# Side-chain changes in a minibinder for a bacterial polyketide cyclase

The target is a bacterial polyketide cyclase.

Target sequence: MIELTKKTITILAPIERVFEHVINMENYKFWFPDVIAIQANDTRPHASVGKTYIETLAIAGCDQTLTIKVVECVKNTTFVTQGDLVGILPQMTVCFWENELGCQLELSYHSREPALNEQSPIITRLRENLAPRAEVGLTQLKHLLENP

Starting binder sequence: MTEEERRQLTIEIMWRRLKKLMRENGLPIESVFGLFLVAFPEFNPDMFNADDEGKDDGAIDSPVDQQIVDETVAIAKKRQ

Modelled complex:
């Protein structure tokens, strides 16, 4: 896997509330840029390993859909999803821990695309484009959780 | 021409070159829409439907940009 971005933020809210918001992927459209829709694709409880969602991503006026699958969830600690977007095959990893201010959260994205490597200029482009979107997303997530 | 206008033109040339290569390899161009949009959010979506019949591909000046096109085709081939 190739790291695309990694960002950390402190959210002045209890870790349990931050975790519960993030692990319900239907909330993703409220904080991550360009996600215009995301709905459960099965009847599993949110955060169940194997649960799937259909995400609609809108970039440059064009809609793209992908299937998101939960692959790991450890209460108040780790949440991992994988998407099936061809050419990227993104993995989202969220790590949570308490600090004296509230909850510290680390958001990272990786590419699972086996045809790419660290030197691929596609990876350079993905890093450049995703880093500011992840920063905006974390800022919005902080805002939502601190101002319910 | 501004730097932004030059970059936009380069991306359009890359898209036209990509479409040509995908067609020559019998690969569906739709299979790489998502990758291209995420990699090039400045892309003009009108280009998806543009008729390129008889148009000059243009030149990709940058070896890096040519490599991006080649890598995209390679990804699509792997899906076959």
């Amino acid at each position: 896997m190739i790291e695309l971005t990694k960002k950390t933020i402190t959210i002045l809210a209890p870790i349990e509330r931050v975790f519960e918001h993030v692990i319900n992927m239907e909330n993703y459209k409220f904080w991550f840029p360009d996600v215009i829709a995301i709905q459960a694709n099965d009847t599993r409880p949110h955060a169940s390993v194997g649960k799937t969602y259909i995400e609609t991503l809108a970039i440059a006026g064009c809609d793209q859909t992908l299937t998101i699958k939960v692959v790991e969830c450890v209460k108040n600690t780790t949440f991992v999803t994988q998407g099936d977007l061809v050419g990227i095959l993104p993995q989202m990893t969220v790590c949570f821990w308490e600090n004296e201010l509230g909850c510290q959260l680390e958001l990272s994205y990786h590419s699972r695309e086996p045809a790419l490597n660290e030197q691929s200029p596609i990876i350079t482009r993905l890093r450049e484009n995703l880093a500011p979107r992840a920063e905006v997303g974390l800022t919005q997530l902080k805002h939502l959780l601190e101002n319910p | 021409m501004t730097e932004e206008e030059r970059r936009q033109l380069t991306i359009e040339i890359m898209w036209r070159r990509l479409k040509k290569l995908m067609r020559e390899n019998g690969l569906p161009i739709e299979s790489v829409f998502g990758l291209f949009l995420v990699a090039f959010p400045e892309f003009n979506p009108d280009m998806f439907n543009a008729d390129d019949e008889g148009k000059d591909d243009g030149a990709i000046d940058s070896p890096v940009d040519q490599q991006i096109v080649d890598e995209t085709v390679a990804i699509a081939k792997k899906r076959q």

Every structure and outcome here is a computed view of the interface, not a laboratory measurement.

## 1. E to R at position 42

The first candidate changes E to R at binder position 42 and is predicted to be deleterious. E42, in a loop, forms a salt bridge with target R125, whereas arginine finds no lasting partner. Placing a positive charge near R125 is the likely cost, and a new bridge from binder D65 does not offset it. The starting design remains the current lead.

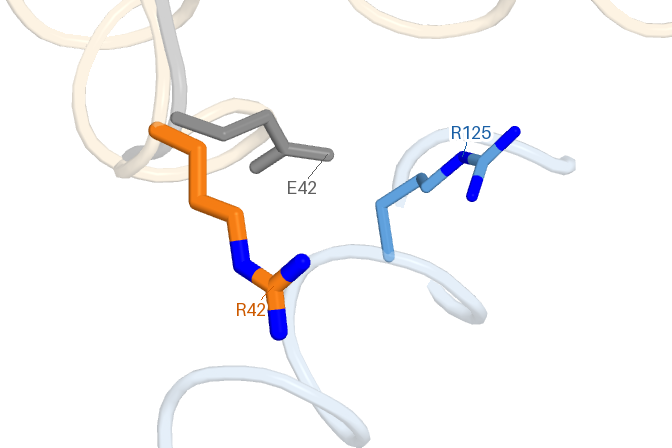
E to R at position 42 beside target R125, with the old side chain in gray, the new one in orange and the target in blue. These views use one predicted model apiece and draw its polar contacts as dashes; a bond that most other predictions lack is treated as absent in the text.

## 2. A to G at position 39

Changing A to G at position 39, in helix 2, is predicted to be deleterious. The backbone still hydrogen-bonds to target R125 and N129, although binder E71 loses its hydrogen bond to target S120. Glycine's flexibility may destabilize the end of the helix.

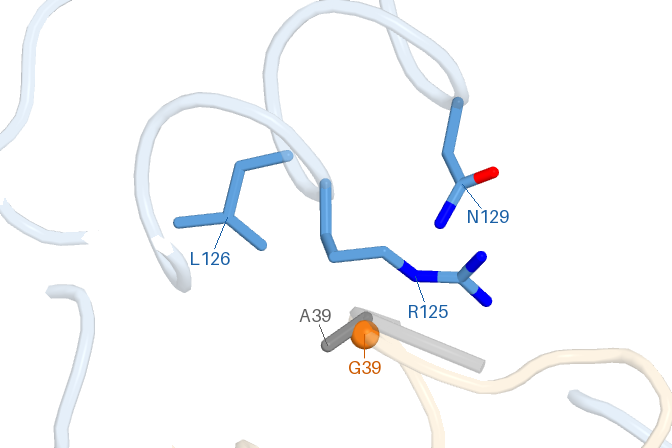
A to G at position 39, with target R125, L126 and N129.

## 3. E to D at position 42

For E to D at position 42, the prediction is neutral, and the current lead stands. The shorter aspartate keeps the negative charge but loses the salt bridge to target R125. The bridge therefore seems dispensable, which points to charge reversal as the problem in candidate 1.

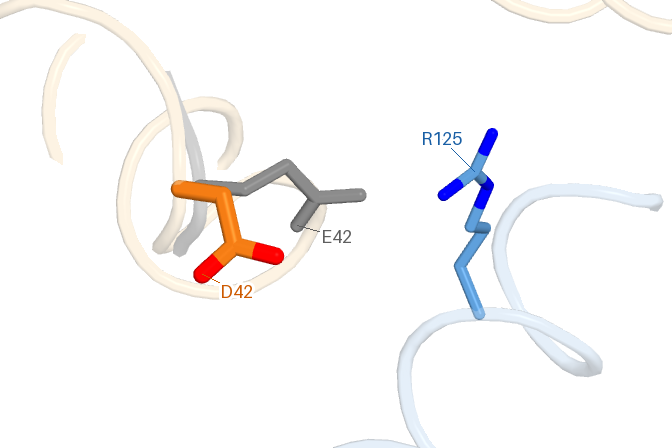
E to D at position 42, with target R125.

## 4. R to H at position 79

The change of R to H at position 79, in helix 4, is predicted to be beneficial. Arginine touches target V86. Histidine keeps that contact, also meets target L89 and E113, and forms a hydrogen bond with E113. Its compact ring, with polar nitrogens, plausibly suits this partly hydrophobic, partly acidic patch. This candidate becomes the current lead.

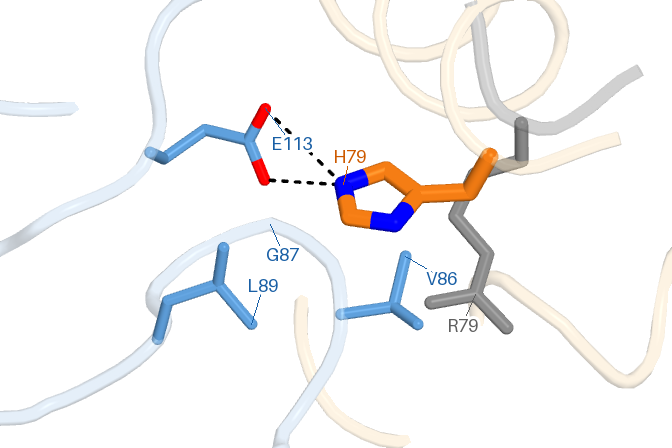
R to H at position 79, among target V86, G87, L89 and E113.

## 5. A to W at position 39

With H79 carried forward, A to W at position 39 is predicted to be deleterious. Tryptophan reaches target I122 and L126, but the backbone hydrogen bond to target N129 disappears. Binder L35 also parts from target I122, and binder V38 from target I88 and L126. The large indole appears to gain its contacts by displacing its neighbors.

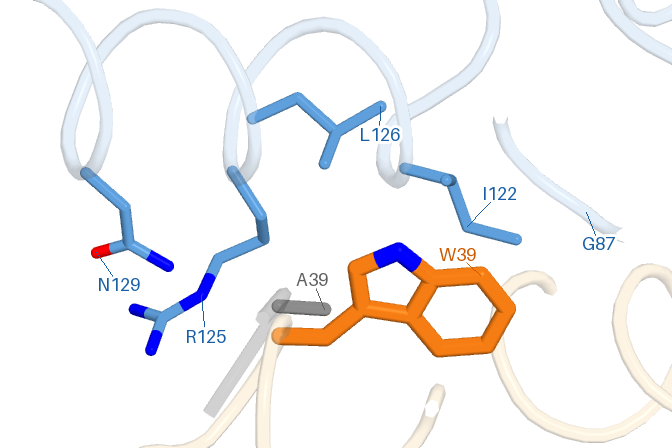
A to W at position 39, with target G87, I122, R125, L126 and N129.

## 6. G to V at position 34

This candidate carries G to V at position 34, in helix 2, and its predicted effect is deleterious. Glycine's backbone hydrogen bond to target Q64 gives way to valine packing against target Q64 and L85. Further along, binder A39 loses its hydrogen bond to target N129. A branched side chain may keep the helix from sitting as closely as glycine allows.

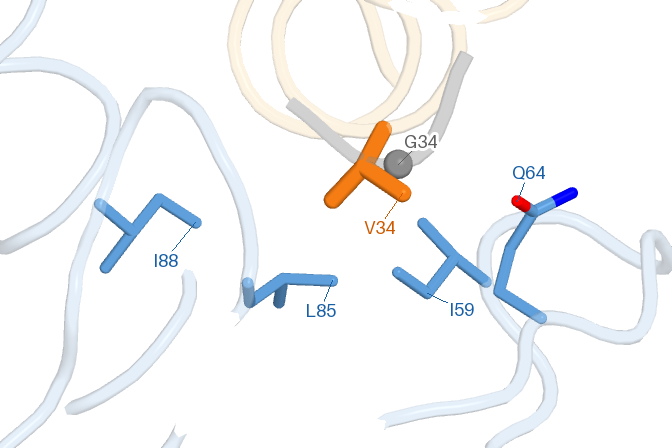
G to V at position 34, near target I59, Q64, L85 and I88.

## 7. V to L at position 64

A neutral result is predicted for V to L at position 64, in helix 4. Either side chain rests against target P121, so the extra carbon seems to add little. The current lead keeps valine.

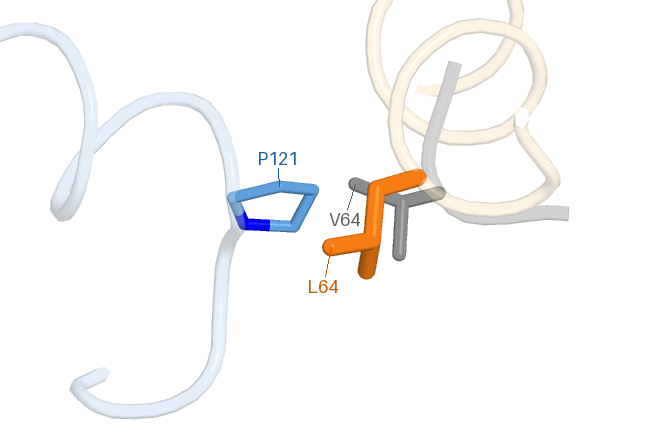
V to L at position 64, beside target P121.

## 8. Q to K at position 67

Changing Q to K at position 67, a turn further along helix 4, is predicted to be neutral and is not retained. Lysine lies against target P121 as glutamine does. Both offer methylene groups to the proline ring, and the added charge finds no target partner.

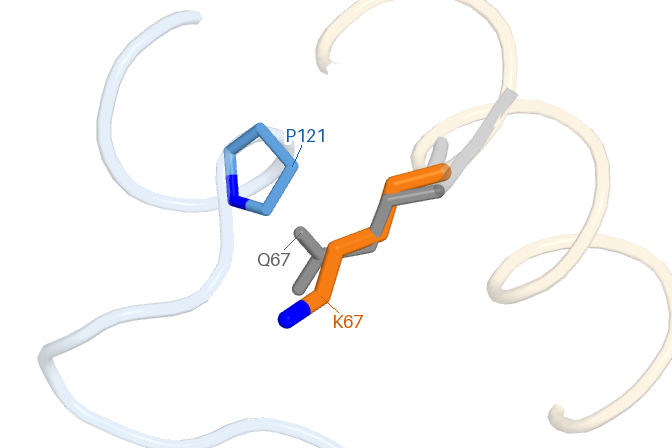
Q to K at position 67, beside target P121.

## 9. I to F at position 75

The candidate with I to F at position 75, in helix 4, carries a change predicted to be deleterious. Isoleucine contacts target G87, E113 and L116, while phenylalanine trades L116 for A115. Nearby, binder H79 loses its packing with target L89 and E113, suggesting that the larger ring disturbs the arrangement gained in candidate 4.

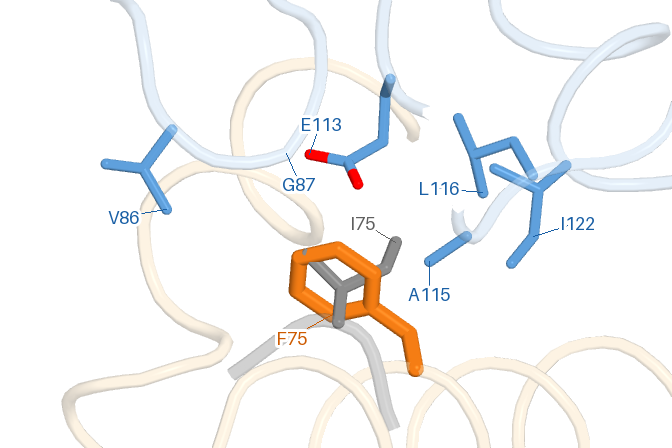
I to F at position 75, with target residues including G87, E113, A115 and L116.

## 10. V to W at position 64

V to W at position 64 is predicted to be neutral. Tryptophan maintains the contact with target P121 and extends to target T124. The site appears to have room for bulk without rewarding it, and the current lead is unchanged.

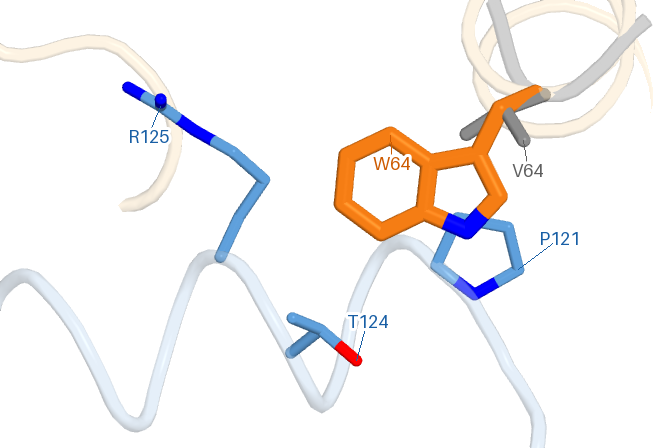
V to W at position 64, with target P121, T124 and R125.

## 11. L to A at position 35

The prediction for L to A at position 35, in helix 2, is deleterious. Leucine spans target G87, I88 and I122, but alanine reaches only G87. The short side chain probably leaves the hydrophobic isoleucines poorly covered.

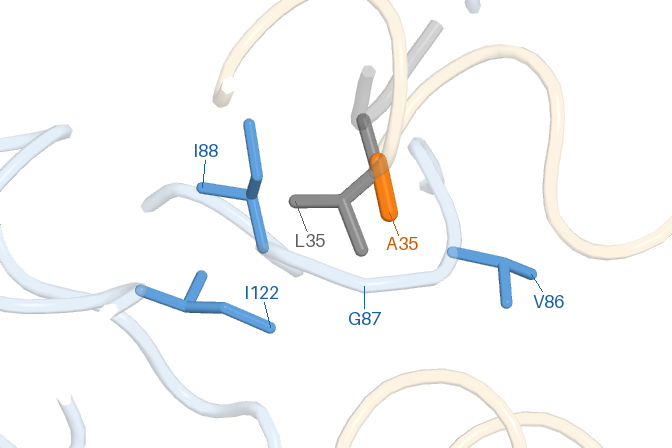
L to A at position 35, facing target V86, G87, I88 and I122.

## 12. F to M at position 43

Changing F to M at position 43, in the loop after helix 2, is predicted to be beneficial. Phenylalanine only grazes target A60, and methionine has no consistent target contact in this candidate. Binder K78 gains a contact with target A115 elsewhere, but the contacts do not clearly explain the improvement. This candidate takes over as the current lead, carrying M43 and H79.

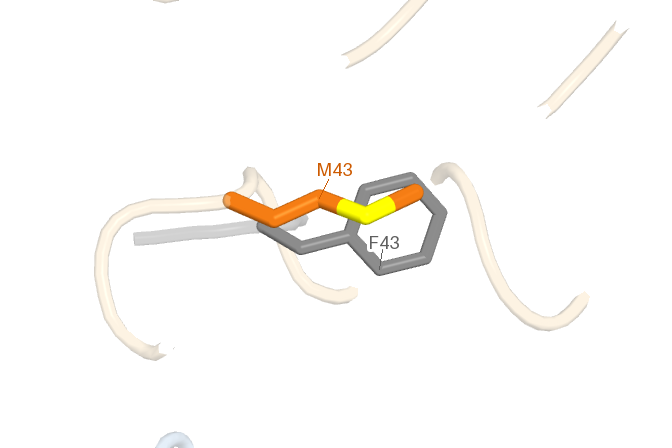
F to M at position 43, with no target residue close enough to be drawn.

## 13. L to M at position 35

L to M at position 35 has a neutral predicted effect, so leucine stays. Methionine covers the same target residues, G87, I88 and I122. A flexible hydrophobic chain of similar size can apparently do the job that alanine cannot.

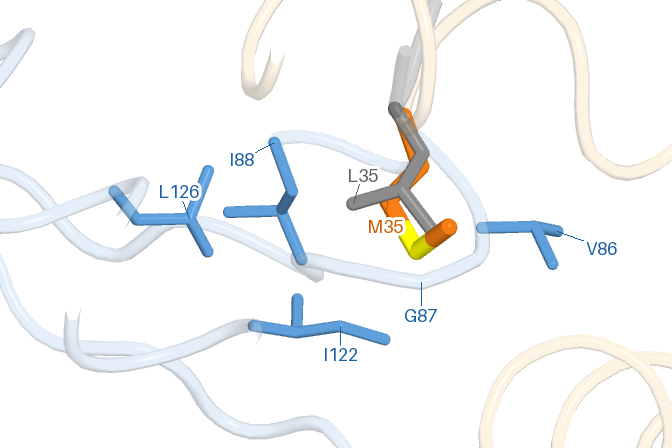
L to M at position 35, with target V86, G87, I88, I122 and L126.

## 14. L to Y at position 37

In helix 2, L to Y at position 37 is predicted to be neutral. Tyrosine keeps leucine's contact with target I59 and exchanges target C62 for L57. Binder N49 gains a hydrogen bond to the backbone of target A60, while binder G34 loses its bond to target Q64. Gains and losses seem to cancel, and the change is not carried forward.

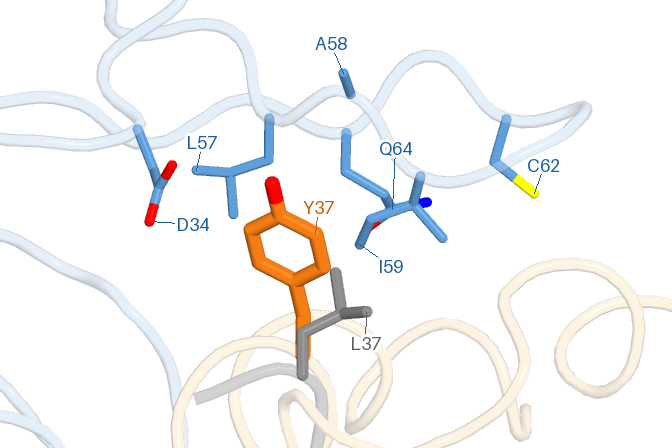
L to Y at position 37, with target residues including L57, I59, C62 and Q64.

## 15. L to F at position 35

The change of L to F at position 35 is predicted to be deleterious. Phenylalanine still meets target G87, I88 and I122, but its helix neighbors suffer: binder G34 loses its hydrogen bond to target Q64, and binder L37 and V38 separate from target C62 and L126, respectively. The rigid ring may shift helix 2. Together with alanine and methionine, this suggests a site sized for a medium hydrophobic chain.

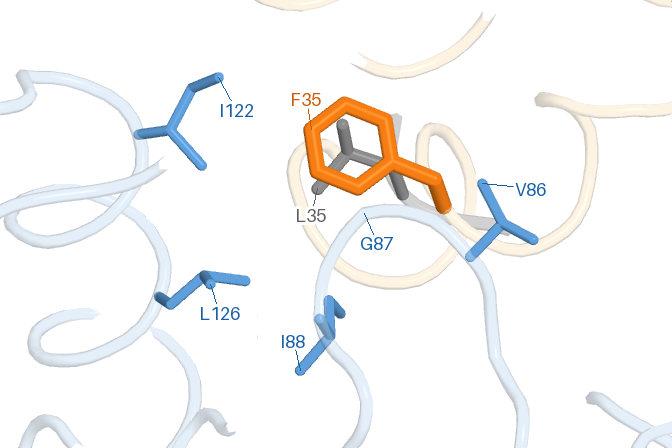
L to F at position 35, among target V86, G87, I88, I122 and L126.

## 16. E to D at position 42

E to D at position 42, now made alongside M43 and H79, is again predicted to be neutral. The salt bridge to target R125 dwindles to a marginal contact, supporting the inference that it is not essential. The current lead retains glutamate.

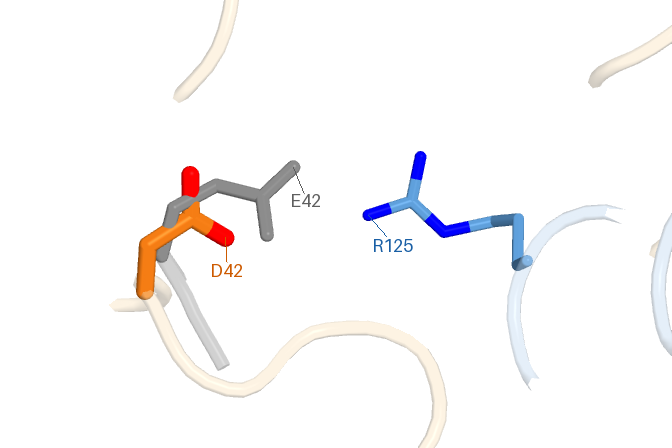
E to D at position 42, shown with target R125.

## 17. A to L at position 39

Changing A to L at position 39 is predicted to be beneficial. Leucine preserves the backbone hydrogen bonds to target R125 and N129 and adds packing against target I122, R125 and L126, although binder V38 gives up its contact with L126. Leucine seems to fill hydrophobic space that glycine and alanine leave open, with less disruption than tryptophan. L39 joins M43 and H79 in the current lead.

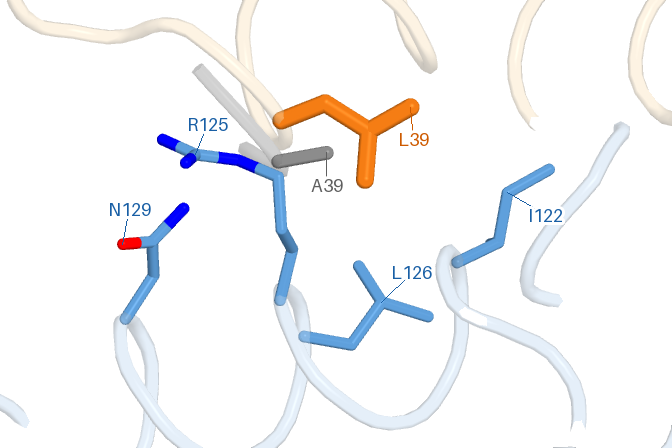
A to L at position 39, with target I122, R125, L126 and N129.

## 18. F to R at position 40

F to R at position 40, in the loop after helix 2, is predicted to be strongly deleterious. Phenylalanine lies against target R125, where an aromatic ring could make a cation–π interaction. Arginine instead puts a like charge there, and repulsion may explain why R125 also loses its hydrogen bond with binder L39 and its salt bridge with binder E42.

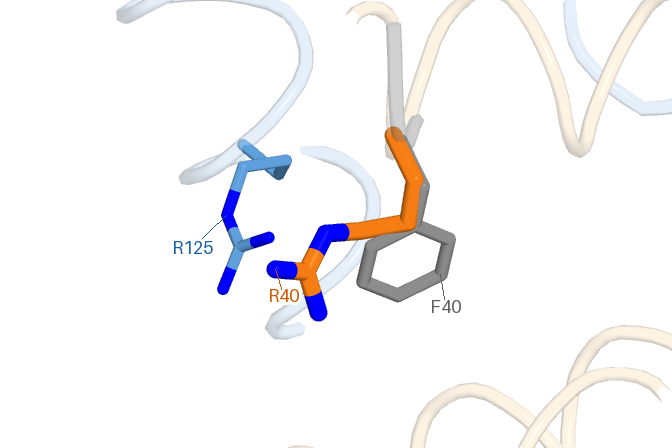
F to R at position 40, beside target R125.

## 19. F to L at position 40

For F to L at position 40, the prediction is strongly deleterious as well. Leucine scarcely reaches target R125. Binder L39 loses its backbone hydrogen bonds to target R125 and N129, and binder P41 leaves N129. Because leucine is uncharged, repulsion cannot account for both results at this position, and the aromatic ring itself probably matters. The current lead keeps F40.

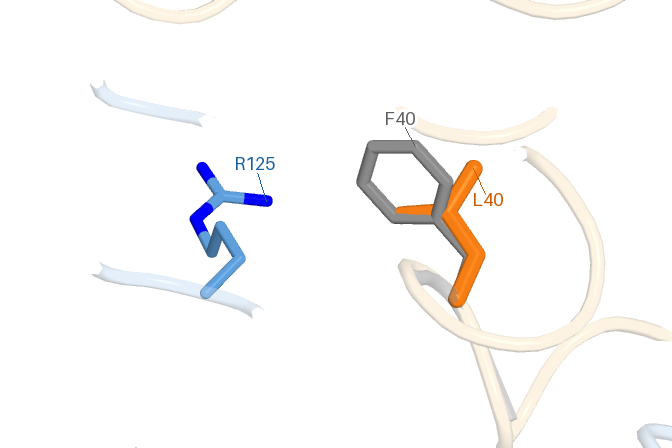
F to L at position 40, beside target R125.

## The resulting design

Candidate 17 is the best overall, with a confidently modelled interface that is predicted to be far better than that of the start. It combines A to L at position 39, F to M at position 43 and R to H at position 79.

Final binder sequence: MTEEERRQLTIEIMWRRLKKLMRENGLPIESVFGLFLVLFPEMNPDMFNADDEGKDDGAIDSPVDQQIVDETVAIAKKHQ

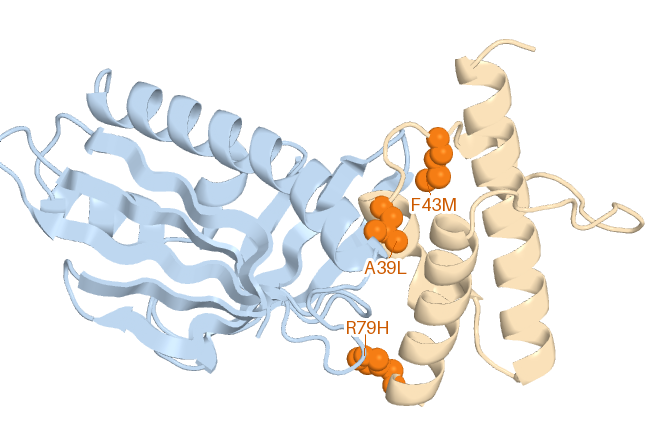
The whole final complex, with the target in pale blue, the binder in pale orange and the side chains that differ from the start as orange spheres.

## What this target wants from a binder

The predictions favor medium hydrophobic side chains on binder helix 2, facing target I88, I122 and L126: leucine or methionine at position 35 and leucine at position 39. They also favor preserving that helix's backbone hydrogen bonds to target R125 and N129, and prefer glycine to valine at position 34. The strongest preference is for phenylalanine at binder position 40, against target R125.

On helix 4, the predictions favor histidine at position 79, against target V86, L89 and E113, with isoleucine nearby at binder position 75. In the loop, methionine is preferred to phenylalanine at position 43, for reasons that remain unclear. Binder positions 37, 64 and 67 tolerate the changes tried, and position 42 accepts either acidic residue.

The choices predicted to weaken the interface are positive charge at binder positions 40 or 42, loss of the ring at 40, very small residues at 35 or 39, and bulky aromatics at 35, 39 or 75. A larger side chain is expected to help when it fills open space while leaving the surrounding contacts largely intact.